How do you grip a surface that is part grease and part charge? Our target, a bacterial thioredoxin domain-containing protein, presents loops and helices in which hydrophobic side chains lie beside acidic and basic ones. A binder, here a nanobody, must cover the oily groups without leaving buried charges unpaired.

Target sequence: MRKLIKFEKEDCNPCAMVSDLLDKSGVEYEKVNPFNNPELAMKYKVRTVPTTILIESDQEVKRTIGFNPEELREIITMI

Starting nanobody: EVQLVESGGGLVQAGGSLRLFCAASGFTSDNYYASWLRQAPGKRREWVALIKDGSTIKYADSVKDRFTISRDNAKNTVSLQMNSLKPEDTAIYFCARLDRAGGLSLGQHYIYWGQGTQVTVSS

Here is the predicted structure of the unmutated complex.
Amino acid sequence: MRKLIKFEKEDCNPCAMVSDLLDKSGVEYEKVNPFNNPELAMKYKVRTVPTTILIESDQEVKRTIGFNPEELREIITMI
Amino acid sequence: EVQLVESGGGLVQAGGSLRLFCAASGFTSDNYYASWLRQAPGKRREWVALIKDGSTIKYADSVKDRFTISRDNAKNTVSLQMNSLKPEDTAIYFCARLDRAGGLSLGQHYIYWGQGTQVTVSS
């Protein structure tokens, strides 16, 4: 089973733009602030927000950094 | 230029105290997350403490009630008060900050790391 994690923070315009795209697509995803879950952020070596990662069986399949609509739509097709 | 510099590390006897400082420069927002992590020789980096805007403070179970994280926005510093130190607290301590990057047109927010400061607790 694949799942989608979006690393984010509040007061972050590109984070809001990613959420808007994902919400309109209807996919389920988990929002994670890397400082509220530092172990998860360290596991996937997250260095920036927003970072959206597709995961299968605790393994990263693909990621996109920032607001990149083309890459986000590609990830959505891969769920 | 953005920069995080740790200081306050050193050698201390078990049961003693140290205060670490993380000085930040080049950041223009007080809406950020800061944390301390540590890495003991031959071990993975582990999370120690986190603070945001005074509304959220969290600690790893191993340091709970002995360590206190705080921030001083006027001096642009984050501190870690470490009391009742144990030999197992020996590590390089790193500060980290999640904040908006200056100069980037995309508006991404980055996790910045300091270089680390050594803490050695003798038995």

Numbering runs sequentially along each chain and follows no antibody scheme. Every structure and outcome here is computed, and none has been measured. Each trial changes the nanobody and is compared with the working design, the best so far. We begin with one that cannot be placed reliably on the target.

## Trial 1: Y33L

We start in CDR1 with Y33L, and the predicted effect is negative. Leucine keeps the position hydrophobic while giving up the ring and hydroxyl. Neither version has a dependable binding geometry, so contacts cannot tell us why.

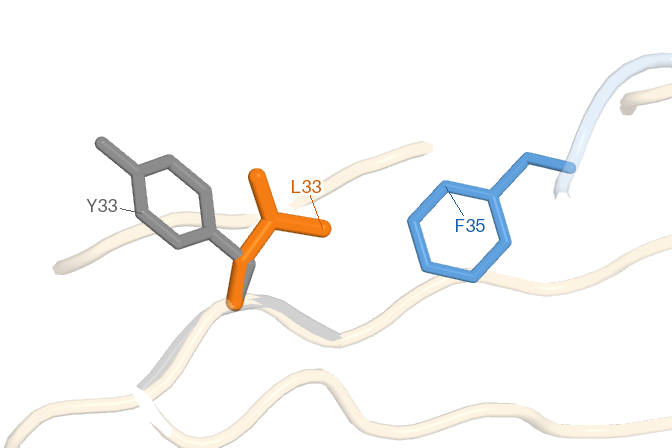
Y33L near target F35, with the old binder laid onto the new pose, the old side chain in gray, the new in orange and target residues in blue. The close-ups each come from a single predicted structure, whose polar contacts are dashed; the text goes by what most predictions agree on, which may be fewer bonds.

## Trial 2: L98H and Q108E

In CDR3, the pair L98H and Q108E is inferior by the score. The loop becomes more polar and gains an acid, but its placement remains too uncertain to interpret.

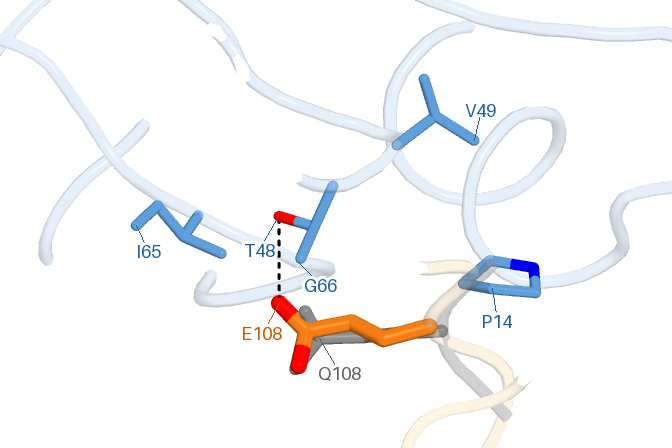
Q108E with target P14, T48, V49, I65 and G66.

## Trial 3: N31H, Y33M, S35L and K52Y

Combine N31H, Y33M and S35L in CDR1 with K52Y in CDR2, and predicted affinity is lower. With no trustworthy complex, we cannot assign blame. The starting sequence remains the working design.

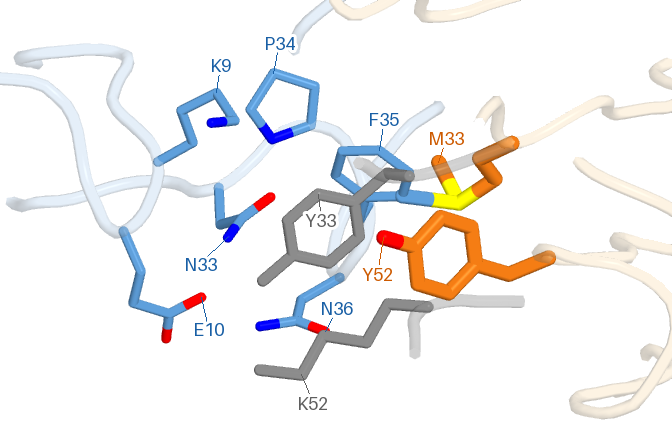
Y33M and K52Y with target K9, E10 and N33 through N36.

## Trial 4: Y33D

Now take Y33D. The modelled interface improves greatly. The nanobody settles into a defined position, where its D33 rests against target K9 and forms a salt bridge. A carboxylate offers that lysine an opposite charge, which tyrosine, leucine and methionine cannot, and this plausibly anchors the complex. We carry D33 forward.

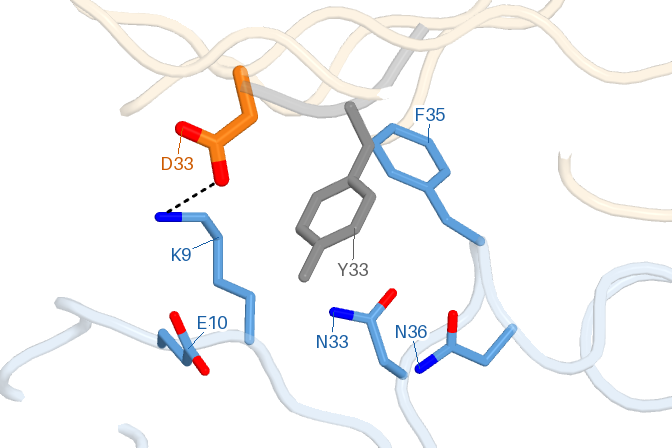
Y33D with target K9, E10, N33, F35 and N36.

## Trial 5: D33E

At the same position, D33E is predicted to be strongly deleterious. Aspartate paired with target K9, whereas with glutamate there is no reliable complex. The charge is the same and the side chain just one methylene longer, so we infer that the placement of the charge matters.

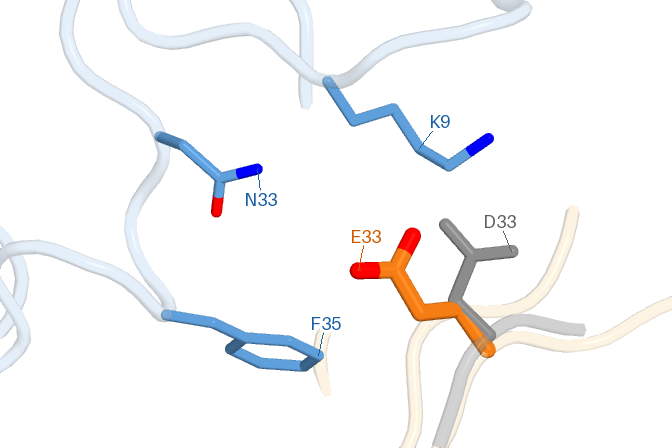
D33E with target K9, N33 and F35.

## Trial 6: L98F, G107E, Q108Y and H109F

Back in CDR3, we make L98F, G107E, Q108Y and H109F, and predicted affinity is higher. Binder L98 lay against target K9 and F35; the larger F98 also reaches N33, P34 and V49. Binder F109 retains histidine's contacts with target K9, C12 and V49, including the backbone hydrogen bond to V49, and adds P14. Binder E107 leans on that proline too, which glycine only grazed.

There are losses: binder Y108 keeps target T48 but releases I65 and G66, and binder L50 leaves target F35. Broader aromatic packing may outweigh these, although no single change can claim the credit. All four join the working design.

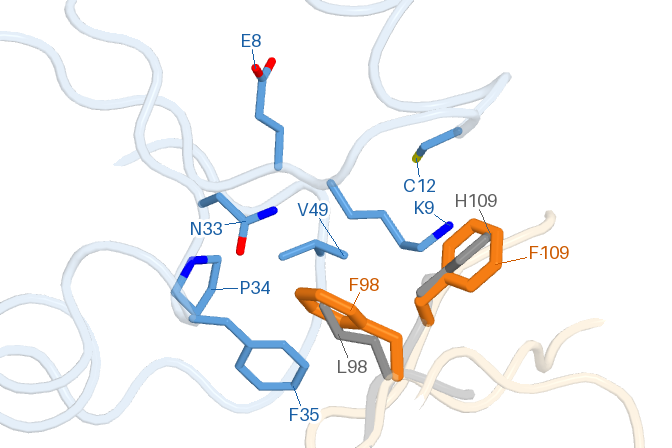
H109F and L98F with target K9, C12, N33, P34, F35 and V49.

## Trial 7: K52H, A96L, F98R and F109Y

With K52H, A96L, F98R and F109Y, the modelled interface deteriorates sharply. No dependable pose survives, so consider what was there. Binder K52 formed salt bridges with target E10 and D11, which a mostly neutral histidine would struggle to replace. The small binder A96 sat against target F35, and both binder phenylalanines touched target V49. Lost charge pairing, crowding and added polarity are all possible causes.

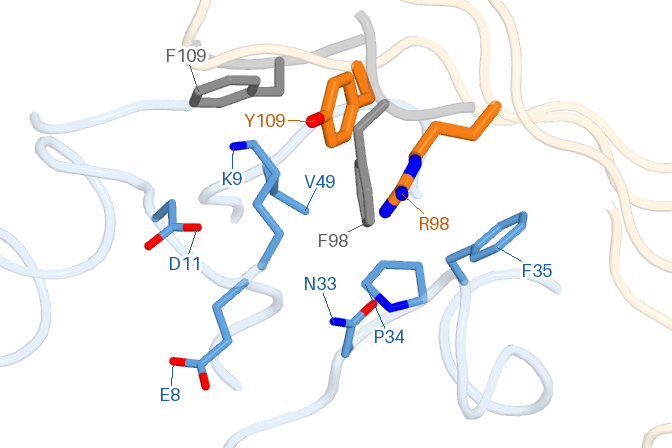
F109Y and F98R with target K9, D11, N33, P34, F35 and V49.

## Trial 8: S105D

The CDR3 change S105D is predicted to be neutral. Neither side chain holds a lasting contact with the target, which may explain the indifference. Binder W113 loses contact with target M42 at no evident cost. We keep serine.

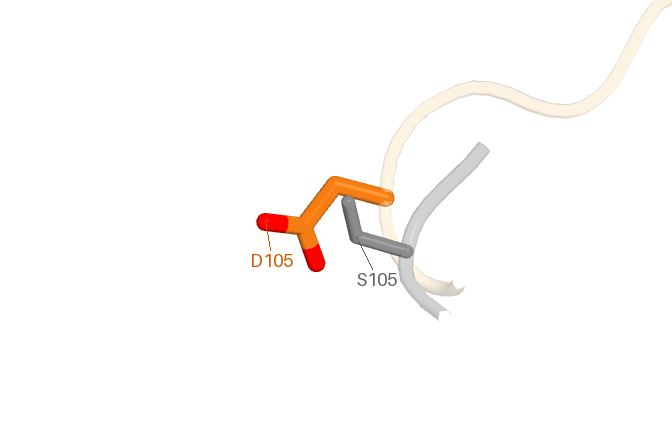
S105D, with no target residue near enough to draw.

## Trial 9: S35D and L106G

For S35D in CDR1 with L106G in CDR3, the predicted effect is negative. Binder S35 sat against target F35, while D35 merely brushes target E10. Glycine gives up leucine's faint contact with target F67.

The whole nanobody shifts. It gains contacts, including a salt bridge from its K58 to target D11, but its framework residues L37 and R45 leave target P38, and R45 loses a backbone hydrogen bond to target E39. An acid may be unwelcome beside the phenyl ring, though a more flexible CDR3 could also contribute.

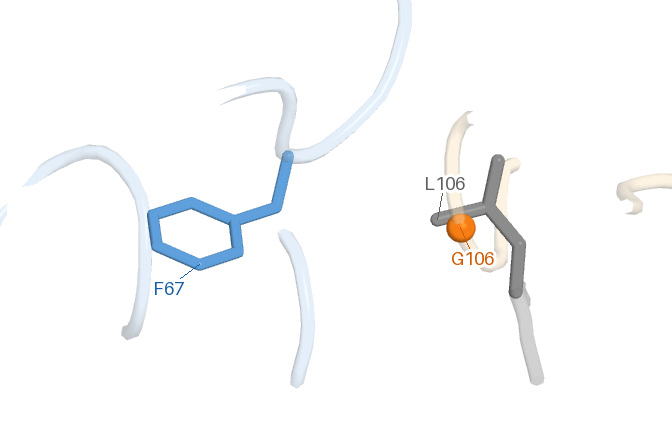
L106G with target F67.

## Trial 10: S35M

On its own, S35M is far inferior by the score. Methionine still touches target F35, and new contacts appear, such as binder I111 with target V49. Yet binder L37 loses target P38, while binder R45 loses target M42 and the hydrogen bond to E39. The likely reading is that extra bulk here unseats the neighbouring framework, which would also fit the aspartate result.

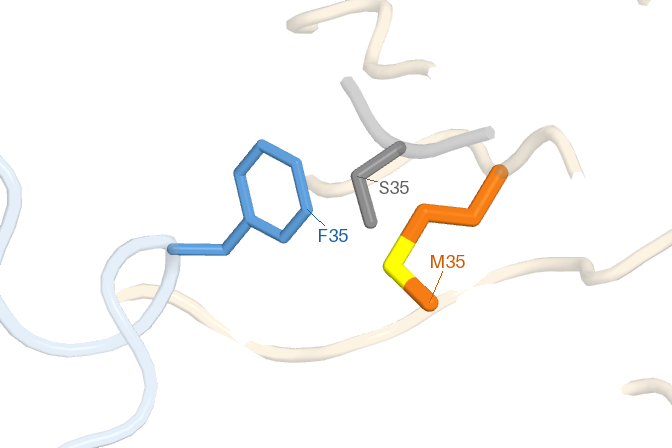
S35M with target F35.

## Trial 11: F98W and I111D

Next come F98W and I111D in CDR3, and predicted affinity is much lower. Binder I111 had nestled among target P34, F35, V46, R47 and T48, with a backbone hydrogen bond to R47. The variant has no reliable placement. Burying an acid there is probably costly, and tryptophan may overfill the space binder F98 occupied, but we cannot separate the two.

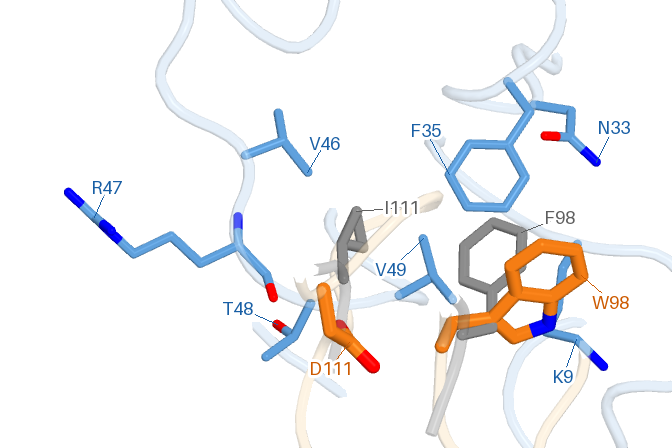
F98W and I111D, laid onto the earlier design's pose, with target K9, N33, F35 and V46 through V49.

## Trial 12: D30S

With D30S in CDR1, predicted affinity is essentially unchanged. Neither residue consistently meets the target, so this charge appears dispensable. The working design keeps D30.

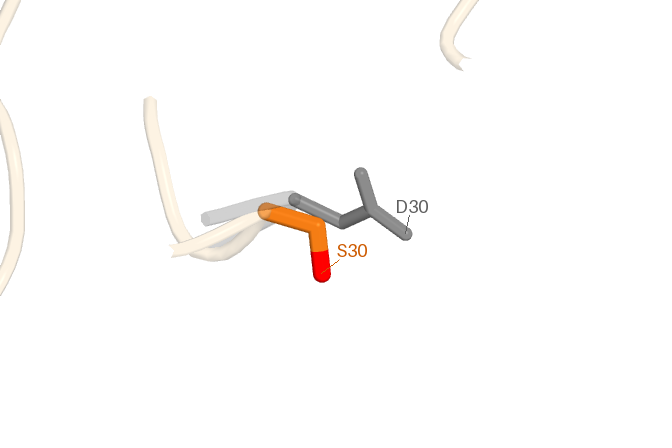
D30S, with no target residue near enough to draw.

## Trial 13: D33E, K52N, F98D and Y108N

Together, D33E, K52N, F98D and Y108N are predicted to be highly deleterious. Binder E33 touches target K9 and F35 and hydrogen-bonds to target N33, but the salt bridge to K9 passes to binder D98. That aspartate lacks the ring's contacts with target N33, P34 and V49.

Meanwhile, binder N52 forfeits the salt bridges to target E10 and D11, and binder N108 trades packing against target T48 for glancing contacts. One relocated salt bridge apparently cannot compensate for all this.

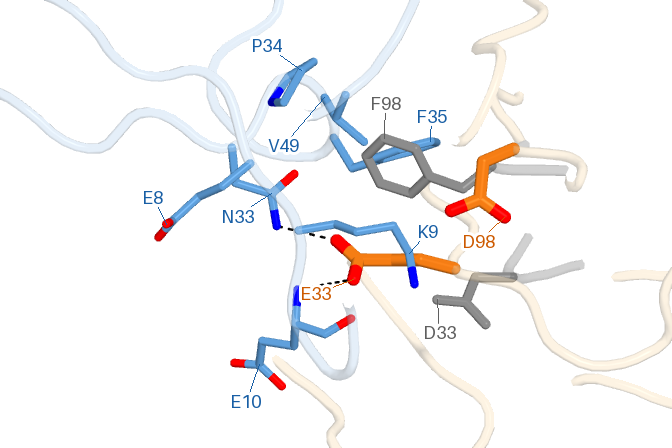
F98D and D33E with target K9, E10, N33, P34, F35 and V49.

## Trial 14: F98L and F109E

The predicted effect of F98L with F109E is strongly negative. Both rings that met target K9 and V49 are gone, and the pose becomes uncertain. Leucine at 98 supported a defined complex in trial 4, so suspicion falls on putting glutamate beside the nonpolar target C12, P14 and V49. That change is not tested alone, however.

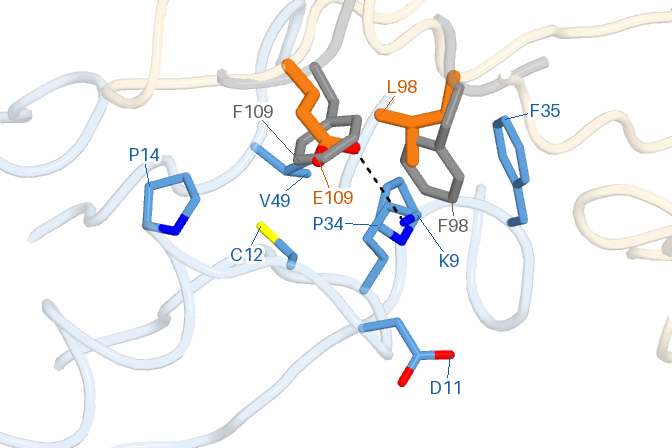
F109E and F98L with target K9, C12, P14, P34, F35 and V49.

## Trial 15: G54D and L104P

Pair G54D in CDR2 with L104P in CDR3, and the result is superior by the score. Binder G54 had no stable contact, and D54 lies near target D11, a like charge. Position 104 engages the target neither before nor after. Binder K52 does gain packing against target E10, and proline might stiffen CDR3, but the contacts do not clearly explain the gain. Both changes are carried forward.

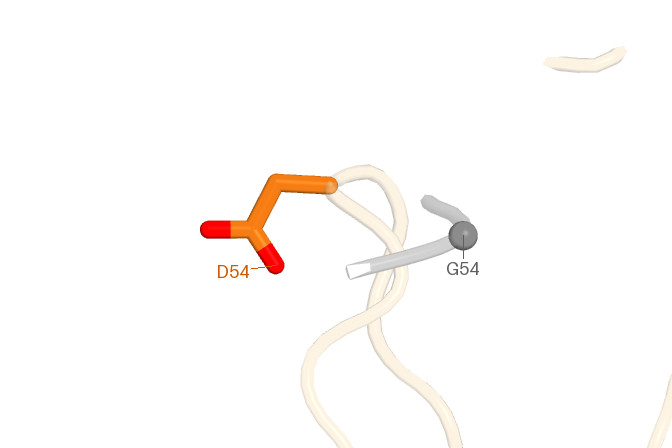
G54D, with the old binder laid onto the new pose and no target residue near enough to draw.

## Trial 16: S105D and L106Y

S105D with L106Y comes out about level by the score. Neither CDR3 position makes a persistent target contact in either version, so the added charge and ring presumably have little to act on. Neither is kept.

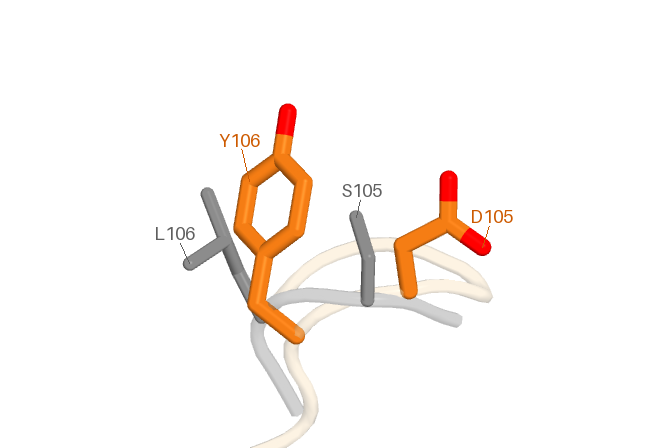
L106Y and S105D, with no target residue near enough to draw.

## What this target asks of a binder

The best design overall is that of trial 15, carrying Y33D, G54D, L98F, L104P, G107E, Q108Y and H109F. It is far superior to the start by the score, and its interface is confidently predicted.

Final nanobody: EVQLVESGGGLVQAGGSLRLFCAASGFTSDNYDASWLRQAPGKRREWVALIKDDSTIKYADSVKDRFTISRDNAKNTVSLQMNSLKPEDTAIYFCARFDRAGGPSLEYFYIYWGQGTQVTVSS

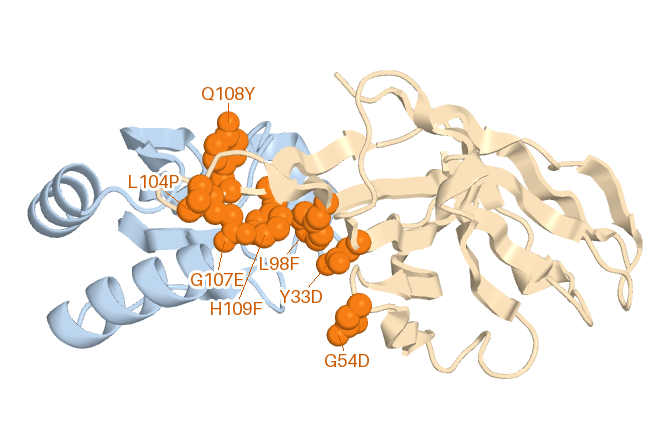
The final complex, with the target pale blue, the binder pale orange and side chains that differ from the start as orange spheres.

The predictions favor matching the target's charged loop: aspartate at binder position 33 for target K9, and lysine at 52 for target E10 and D11, supported by binder K58. Beside this, they favor a hydrophobic CDR3, whose F98, F109 and I111 cover target P14, P34, F35, V46 and V49, with backbone hydrogen bonds to target V49 and R47. Small binder residues at 35 and 96 sit against target F35. The framework completes the interface, with L37, R45 and W113 around target P38 and M42, and R44 pairing with target E39.

The predictions argue against lengthening the acid at 33 or adding bulk at 35, both tested through single changes. Less directly, from combined changes, they warn against removing the lysine at 52 or putting charge at 98, 109 or 111.